# Reading an antibody interface with a probable RNA 2-phosphotransferase

Our starting design was an antibody Fv whose heavy and light chains both lay against the target, a probable RNA 2-phosphotransferase from Pirellulaceae, or possibly one domain of it. Every structure and binding effect here was predicted by computer, not measured.

The target sequence: MIPLTNHPATEKPPVFRLGGMNKRLTRISKYLTFILRHAPQSIGLNLDADGFASVDELVSNANASGKSITVEQVHQVVAGHETPMFALSDDGQRIQAL

The starting design: VH: EVQLVESGGGLVKPGGSLKLSCTASGFTFSKYDMSWVRQTPEKRLEWVAFINKDGSSKYYPDTVKGRFTISRDNAENTLYLQMSSLKSEDTAIYYCARDLSWGLDYWGLGTTLTVSS VL: DIQMTQSPSSLSASLGGRVTITCKASQDIDDNLAWYQHKPGKGPRLLIHYADLLDPGIPSRFSGSGSGRDYSFSISNLEPEDVATYYCLQTNDGYSFGAGTKLELK

Numbering runs sequentially along each chain, and binder residues are always labelled heavy or light.

The light chain faced R27, K30 and F34 on a target helix, while both chains met target H38 and the heavy chain reached target R37. Nearby, aromatic side chains lay against target P13 and P14. Each mutant was compared with the best design so far, which we'll call the parent.

## 1. Heavy Y32D

Introducing heavy Y32D was predicted to lower binding sharply. In CDR-H1, the tyrosine had packed against target R37 and hydrogen-bonded to its backbone. An aspartate might seem a natural partner for arginine, but this mutant could not be placed reliably, suggesting that charge was no substitute for the ring's reach and surface.

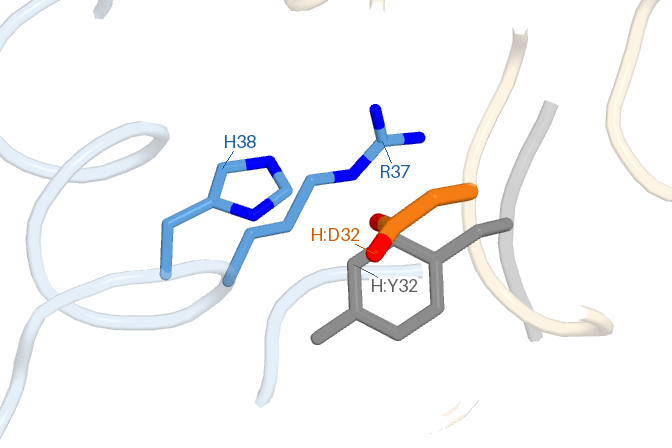
Heavy Y32D near target R37 and H38, with the old side chain gray, the new one orange and target residues blue. Dashes in these pictures mark polar contacts in a single prediction; the text counts only contacts that most of the models share.

## 2. Heavy K53Q

Heavy K53Q weakened the predicted affinity. This CDR-H2 lysine sat near the like charge of target R37, but also hydrogen-bonded to the backbone of target L98. Glutamine left the binding position uncertain. Perhaps the lysine's bond was worth more than its repulsion cost.

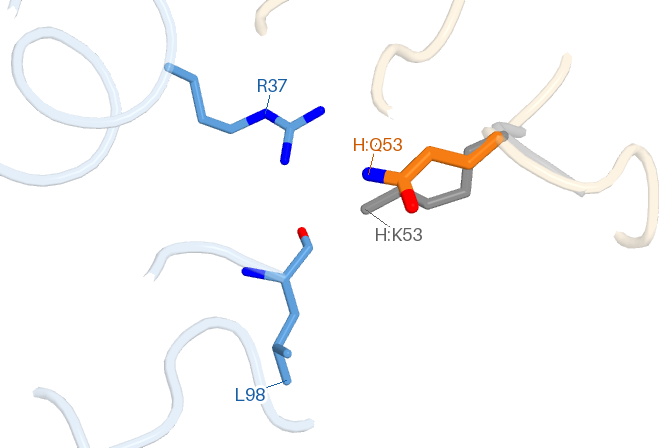
Heavy K53Q laid onto the parent's pose, with target R37 and L98.

## 3. Light G94D

With light G94D in place, the binder was expected to hold the target far more loosely. The CDR-L3 glycine had only grazed target K12, P13 and V15, and the mutant found no dependable pose. A side chain may have crowded this spot or disturbed the loop.

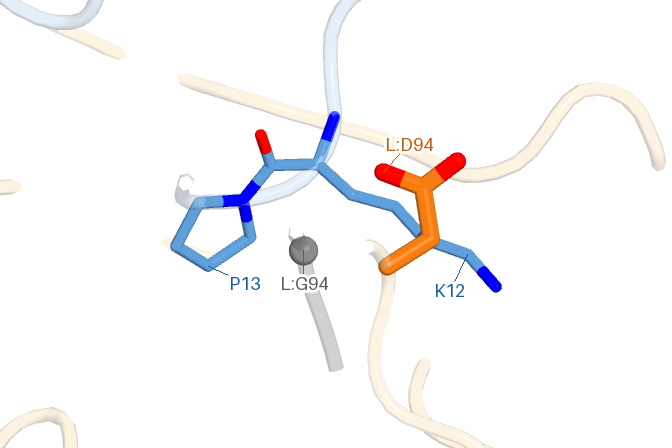
Light G94D beside target K12 and P13.

## 4. Light D52G

Introducing light D52G left predicted binding about the same. Neither aspartate nor glycine made a lasting target contact from this CDR-L2 position, so there was apparently little to lose. The parent stayed.

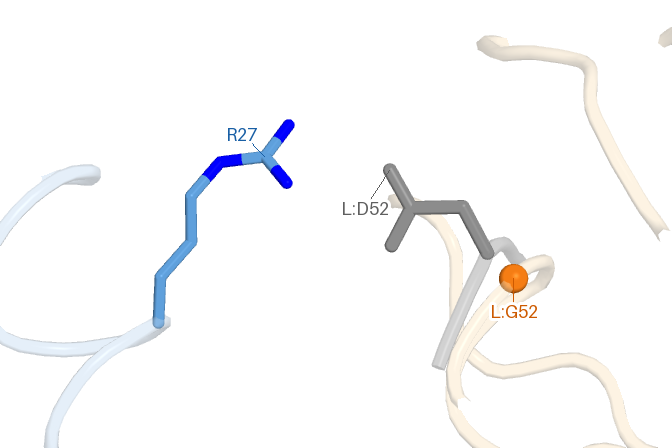
Light D52G, shown with target R27.

## 5. Light G94A

Light G94A reduced the computed affinity, though less than aspartate had. Even a methyl group, added where glycine skimmed the target loop, left the pose unresolved. Charge alone therefore seems not to explain this position; tight space or a need for glycine's backbone freedom would fit both mutants.

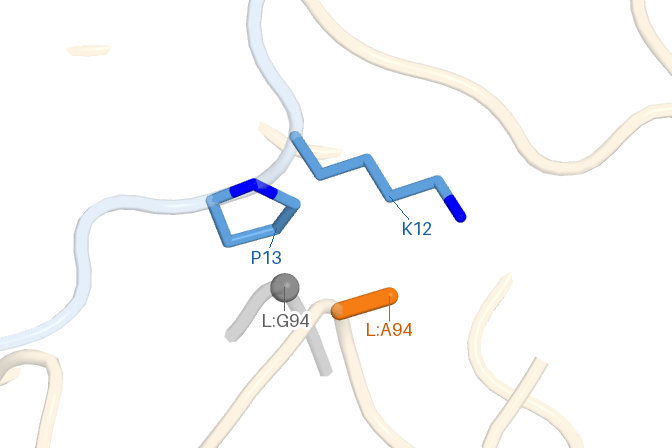
Light G94A beside target K12 and P13.

## 6. Light Y50D

Carrying light Y50D, the binder was predicted to bind much more loosely. The CDR-L2 tyrosine had rested against target R27 and K30, and without it no trustworthy pose emerged. Arginine and lysine offer long flanks as well as charged tips, and a ring probably covered these better than a short acid could.

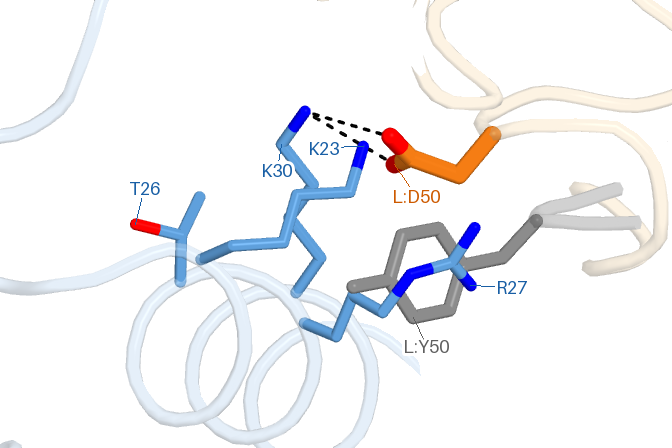
Light Y50D with target K23, T26, R27 and K30.

## 7. Heavy W102G

Introducing heavy W102G raised predicted binding, and this mutant became the parent. The CDR-H3 tryptophan had packed on target T33 and F34, whereas glycine made no steady contact. Elsewhere, light D30 traded its packing on target K23 for a salt bridge and a backbone hydrogen bond with target K30. Heavy Y59 gained packing on target P13, while heavy W47 lost its packing on target K12 and heavy K65 its salt bridge to target E11. One reading is that removing the bulky ring let the surfaces settle together better.

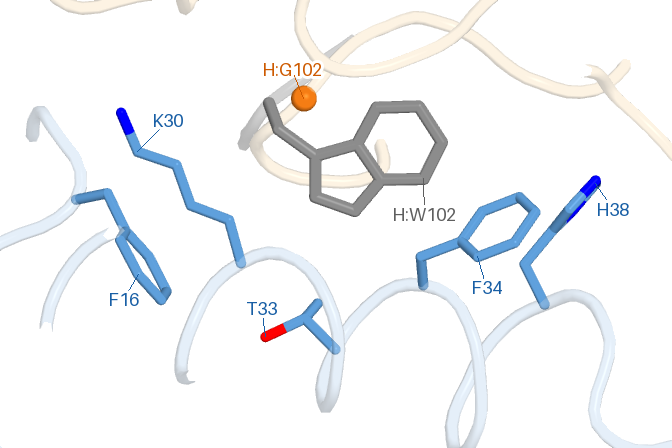
Heavy W102G with target F16, K30, T33, F34 and H38.

## 8. Light T91A

Light T91A improved the predicted affinity and was carried forward. The CDR-L3 threonine had just brushed target V15, and alanine had no regular contact at all. The contacts don't explain this gain.

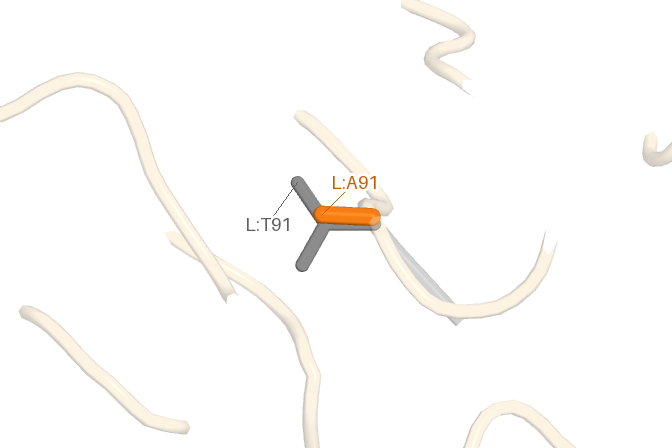
Light T91A, with no target residue close enough to draw.

## 9. Light N32M

With light N32M, the modelled grip on the target was far looser. In CDR-L1, asparagine had hydrogen-bonded to target K30, and the mutant could not be positioned with confidence. Methionine is longer and a poor hydrogen-bond partner, so it probably suited the lysine badly.

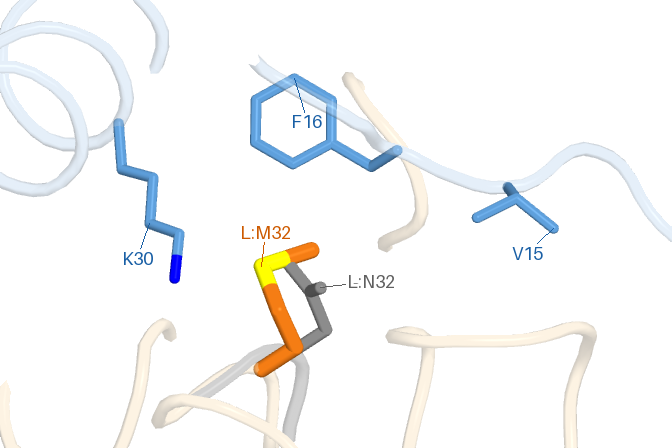
Light N32M near target V15, F16 and K30.

## 10. Heavy K53W

Introducing heavy K53W was predicted to lower binding greatly. Like glutamine, tryptophan removed the positive charge beside target R37 and gave no reliable pose. Both results suggest that the long, flexible lysine mattered for reaching the backbone of target L98, and the ring's bulk may have added a further cost.

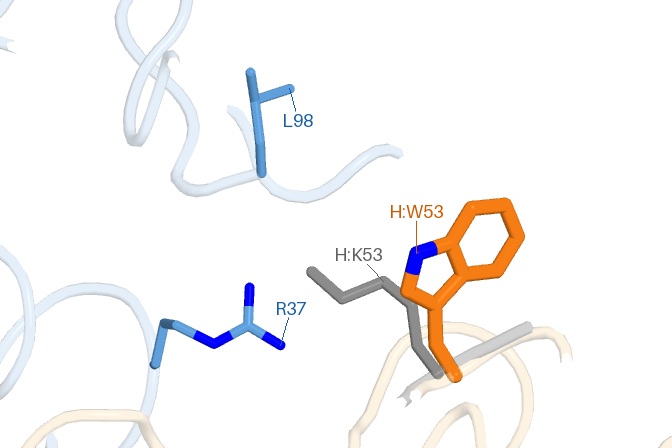
Heavy K53W laid onto the parent's pose, with target R37 and L98.

## 11. Heavy D105N

Heavy D105N weakened the computed affinity, although asparagine kept this CDR-H3 position's hydrogen bond and packing with target H38. Light Y50 even gained a backbone hydrogen bond with target R27. But heavy Y106 lost its packing on target H38, heavy Y32 its packing on target R37, and heavy K53 its bond to target L98. The acid may have helped hold this whole edge in place.

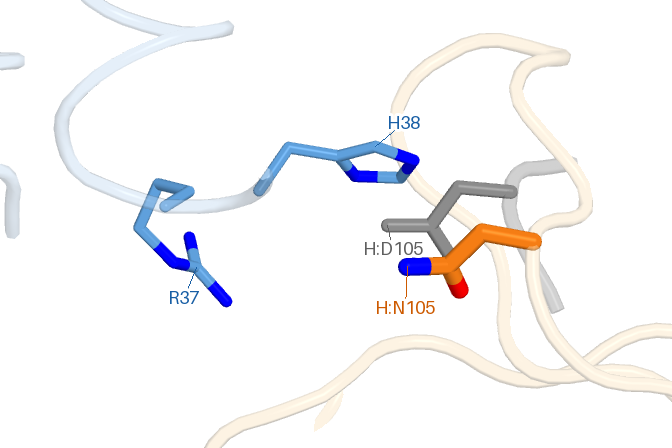
Heavy D105N with target R37 and H38.

## 12. Heavy Y106K

Once heavy Y106K was made, the binder was expected to bind far more loosely. The tyrosine, at the end of CDR-H3, had packed against target H38, and the lysine mutant had no well-defined pose. A flat ring plausibly suited the histidine better than a flexible, positive side chain did.

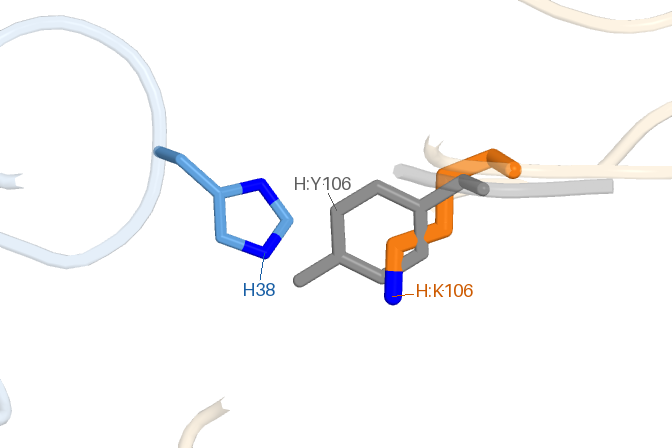
Heavy Y106K beside target H38.

## 13. Light L53P

Introducing light L53P cut predicted binding severely. In the parent, this CDR-L2 leucine packed against target Y31 and F34, a good nonpolar match. With proline the placement became doubtful, perhaps because it lacked leucine's reach, and it may also have strained the loop.

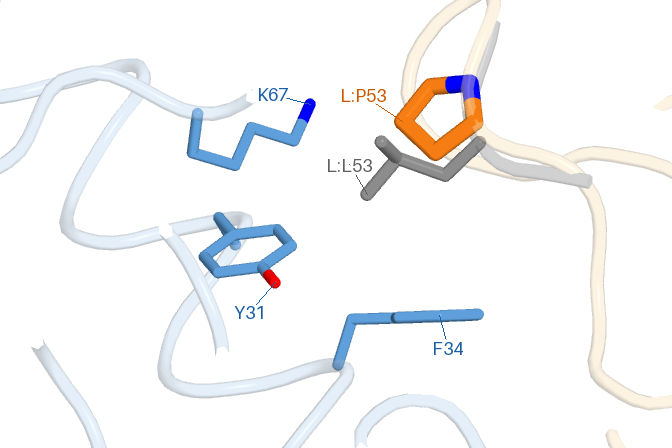
Light L53P laid onto the parent's pose, with target Y31, F34 and K67.

## 14. Light L54G

Light L54G left the predicted affinity essentially as it was, and the parent was kept. Leucine and glycine alike made only glancing contact with target F34. Unlike its CDR-L2 neighbor, this side chain seemed to contribute little.

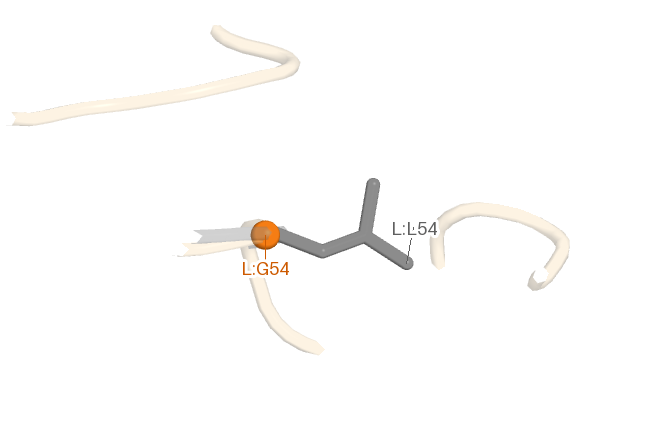
Light L54G, with no target residue near enough to show.

## 15. Heavy Y32D

With heavy Y32D made on the current parent, the binder was again predicted to bind more loosely, though the drop was smaller. This time we could see the contacts. Aspartate kept neither the tyrosine's packing nor its hydrogen bond at target R37. Heavy K31 also lost its backbone bond to that arginine, and heavy K53 its bond to target L98, suggesting that the ring supported its neighbors.

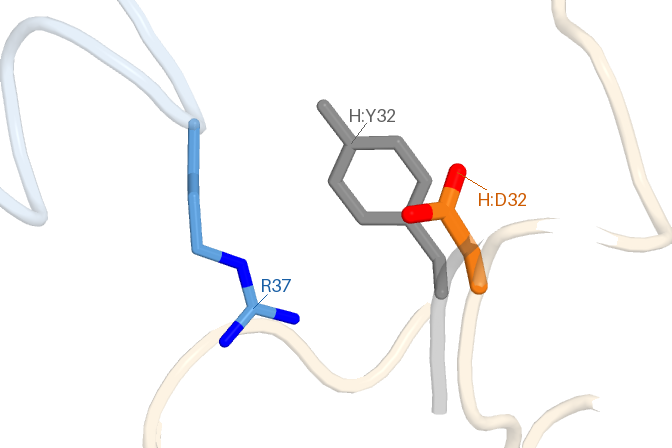
Heavy Y32D beside target R37.

## 16. Light L53T

Introducing light L53T lowered predicted binding steeply. Where leucine had packed on target Y31 and F34, threonine merely skimmed them and target K67, and the binder shifted. Light D30 gave up its bonds with target K30 for a salt bridge to target R27, and light D52 paired with target K67. Taken with the proline result, this suggests that the aromatic patch needed leucine's nonpolar bulk, for which new charge pairs did not compensate.

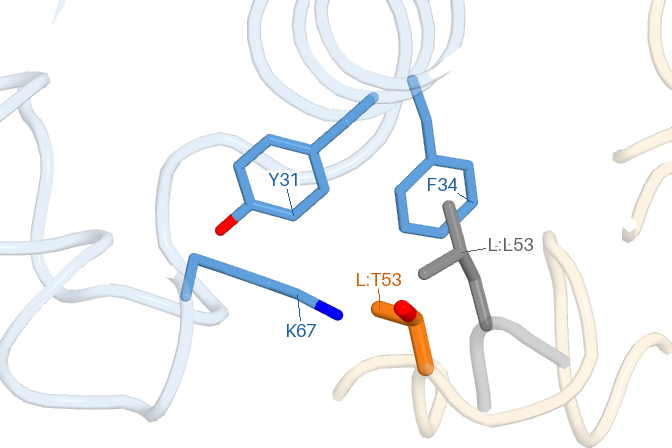
Light L53T with target Y31, F34 and K67.

## 17. Heavy S101Y

Heavy S101Y improved the computed affinity and gave us a new parent. The CDR-H3 serine had made no consistent contact, but tyrosine packed against target F16, T33 and M85. Covering that largely nonpolar patch apparently outweighed the loss of heavy L100's packing on target H38.

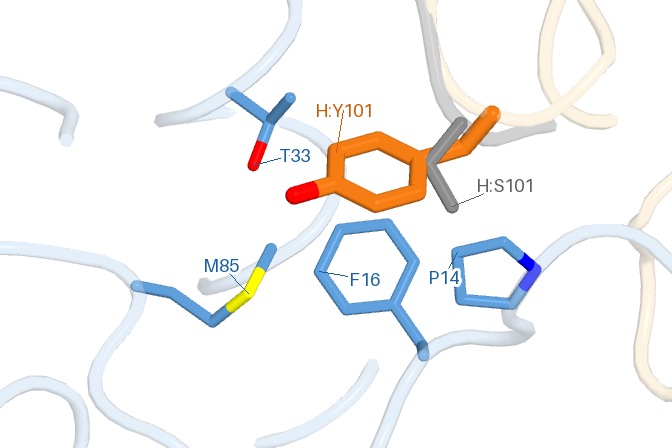
Heavy S101Y with target P14, F16, T33 and M85.

## 18. Heavy Y32Q

With heavy Y32Q, the binder was predicted to hold on far more loosely. Glutamine only grazed target R37, where tyrosine had packed and hydrogen-bonded. Heavy K31 lost its bond to that arginine, and heavy K53 moved away from it and lost its bond to target L98. Heavy L100 regained target H38 and heavy Y101 reached target P14, evidently without making up the difference. Since a neutral replacement also fell short, the missing tyrosine seems the common cause.

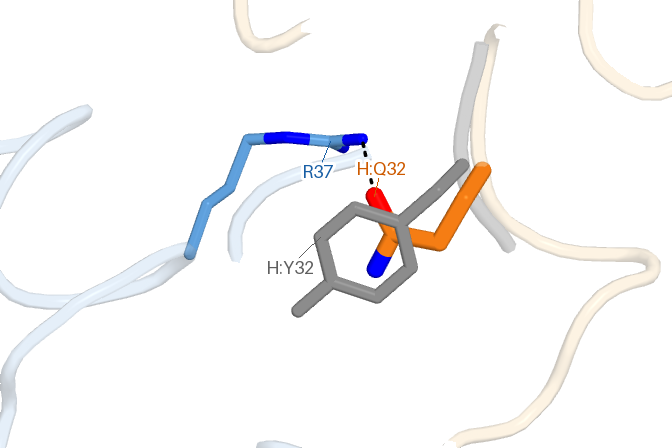
Heavy Y32Q beside target R37.

## What this target wants from a binder

The best design combined heavy W102G, light T91A and heavy S101Y. It was predicted to bind far better than the start, with moderate confidence in the modelled interface.

Its sequence: VH: EVQLVESGGGLVKPGGSLKLSCTASGFTFSKYDMSWVRQTPEKRLEWVAFINKDGSSKYYPDTVKGRFTISRDNAENTLYLQMSSLKSEDTAIYYCARDLYGGLDYWGLGTTLTVSS VL: DIQMTQSPSSLSASLGGRVTITCKASQDIDDNLAWYQHKPGKGPRLLIHYADLLDPGIPSRFSGSGSGRDYSFSISNLEPEDVATYYCLQANDGYSFGAGTKLELK

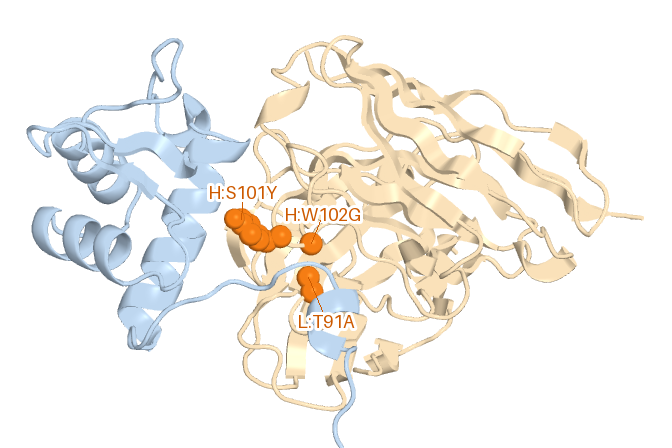
The final complex, with the target pale blue, the binder pale orange and the side chains changed from the start as orange spheres.

The predictions favor packing along the target helix: tyrosines at heavy 32 against target R37, heavy 106 against target H38 and light 50 against target K30, with leucine at light 53 on target Y31 and F34. They also favor tyrosine at heavy 101, covering target F16, T33 and M85. Aromatic contacts with target P13 and P14 persisted, but were never tested directly.

Among polar residues, they favor lysine at heavy 53 for the backbone of target L98, aspartate at heavy 105 for target H38, and asparagine at light 32 for target K30. Small residues were preferred at three positions: glycine at heavy 102 and light 94, and alanine at light 91. Light 52 and 54 each tolerated glycine when tried.

Finally, the predictions argue against swapping a well-packed ring for an acid just because the target is positive nearby, shortening light L53, or adding a side chain at light 94. Bulk appeared useful only in the right place: in CDR-H3, the modelled binding improved both on removing one ring and on adding another next door.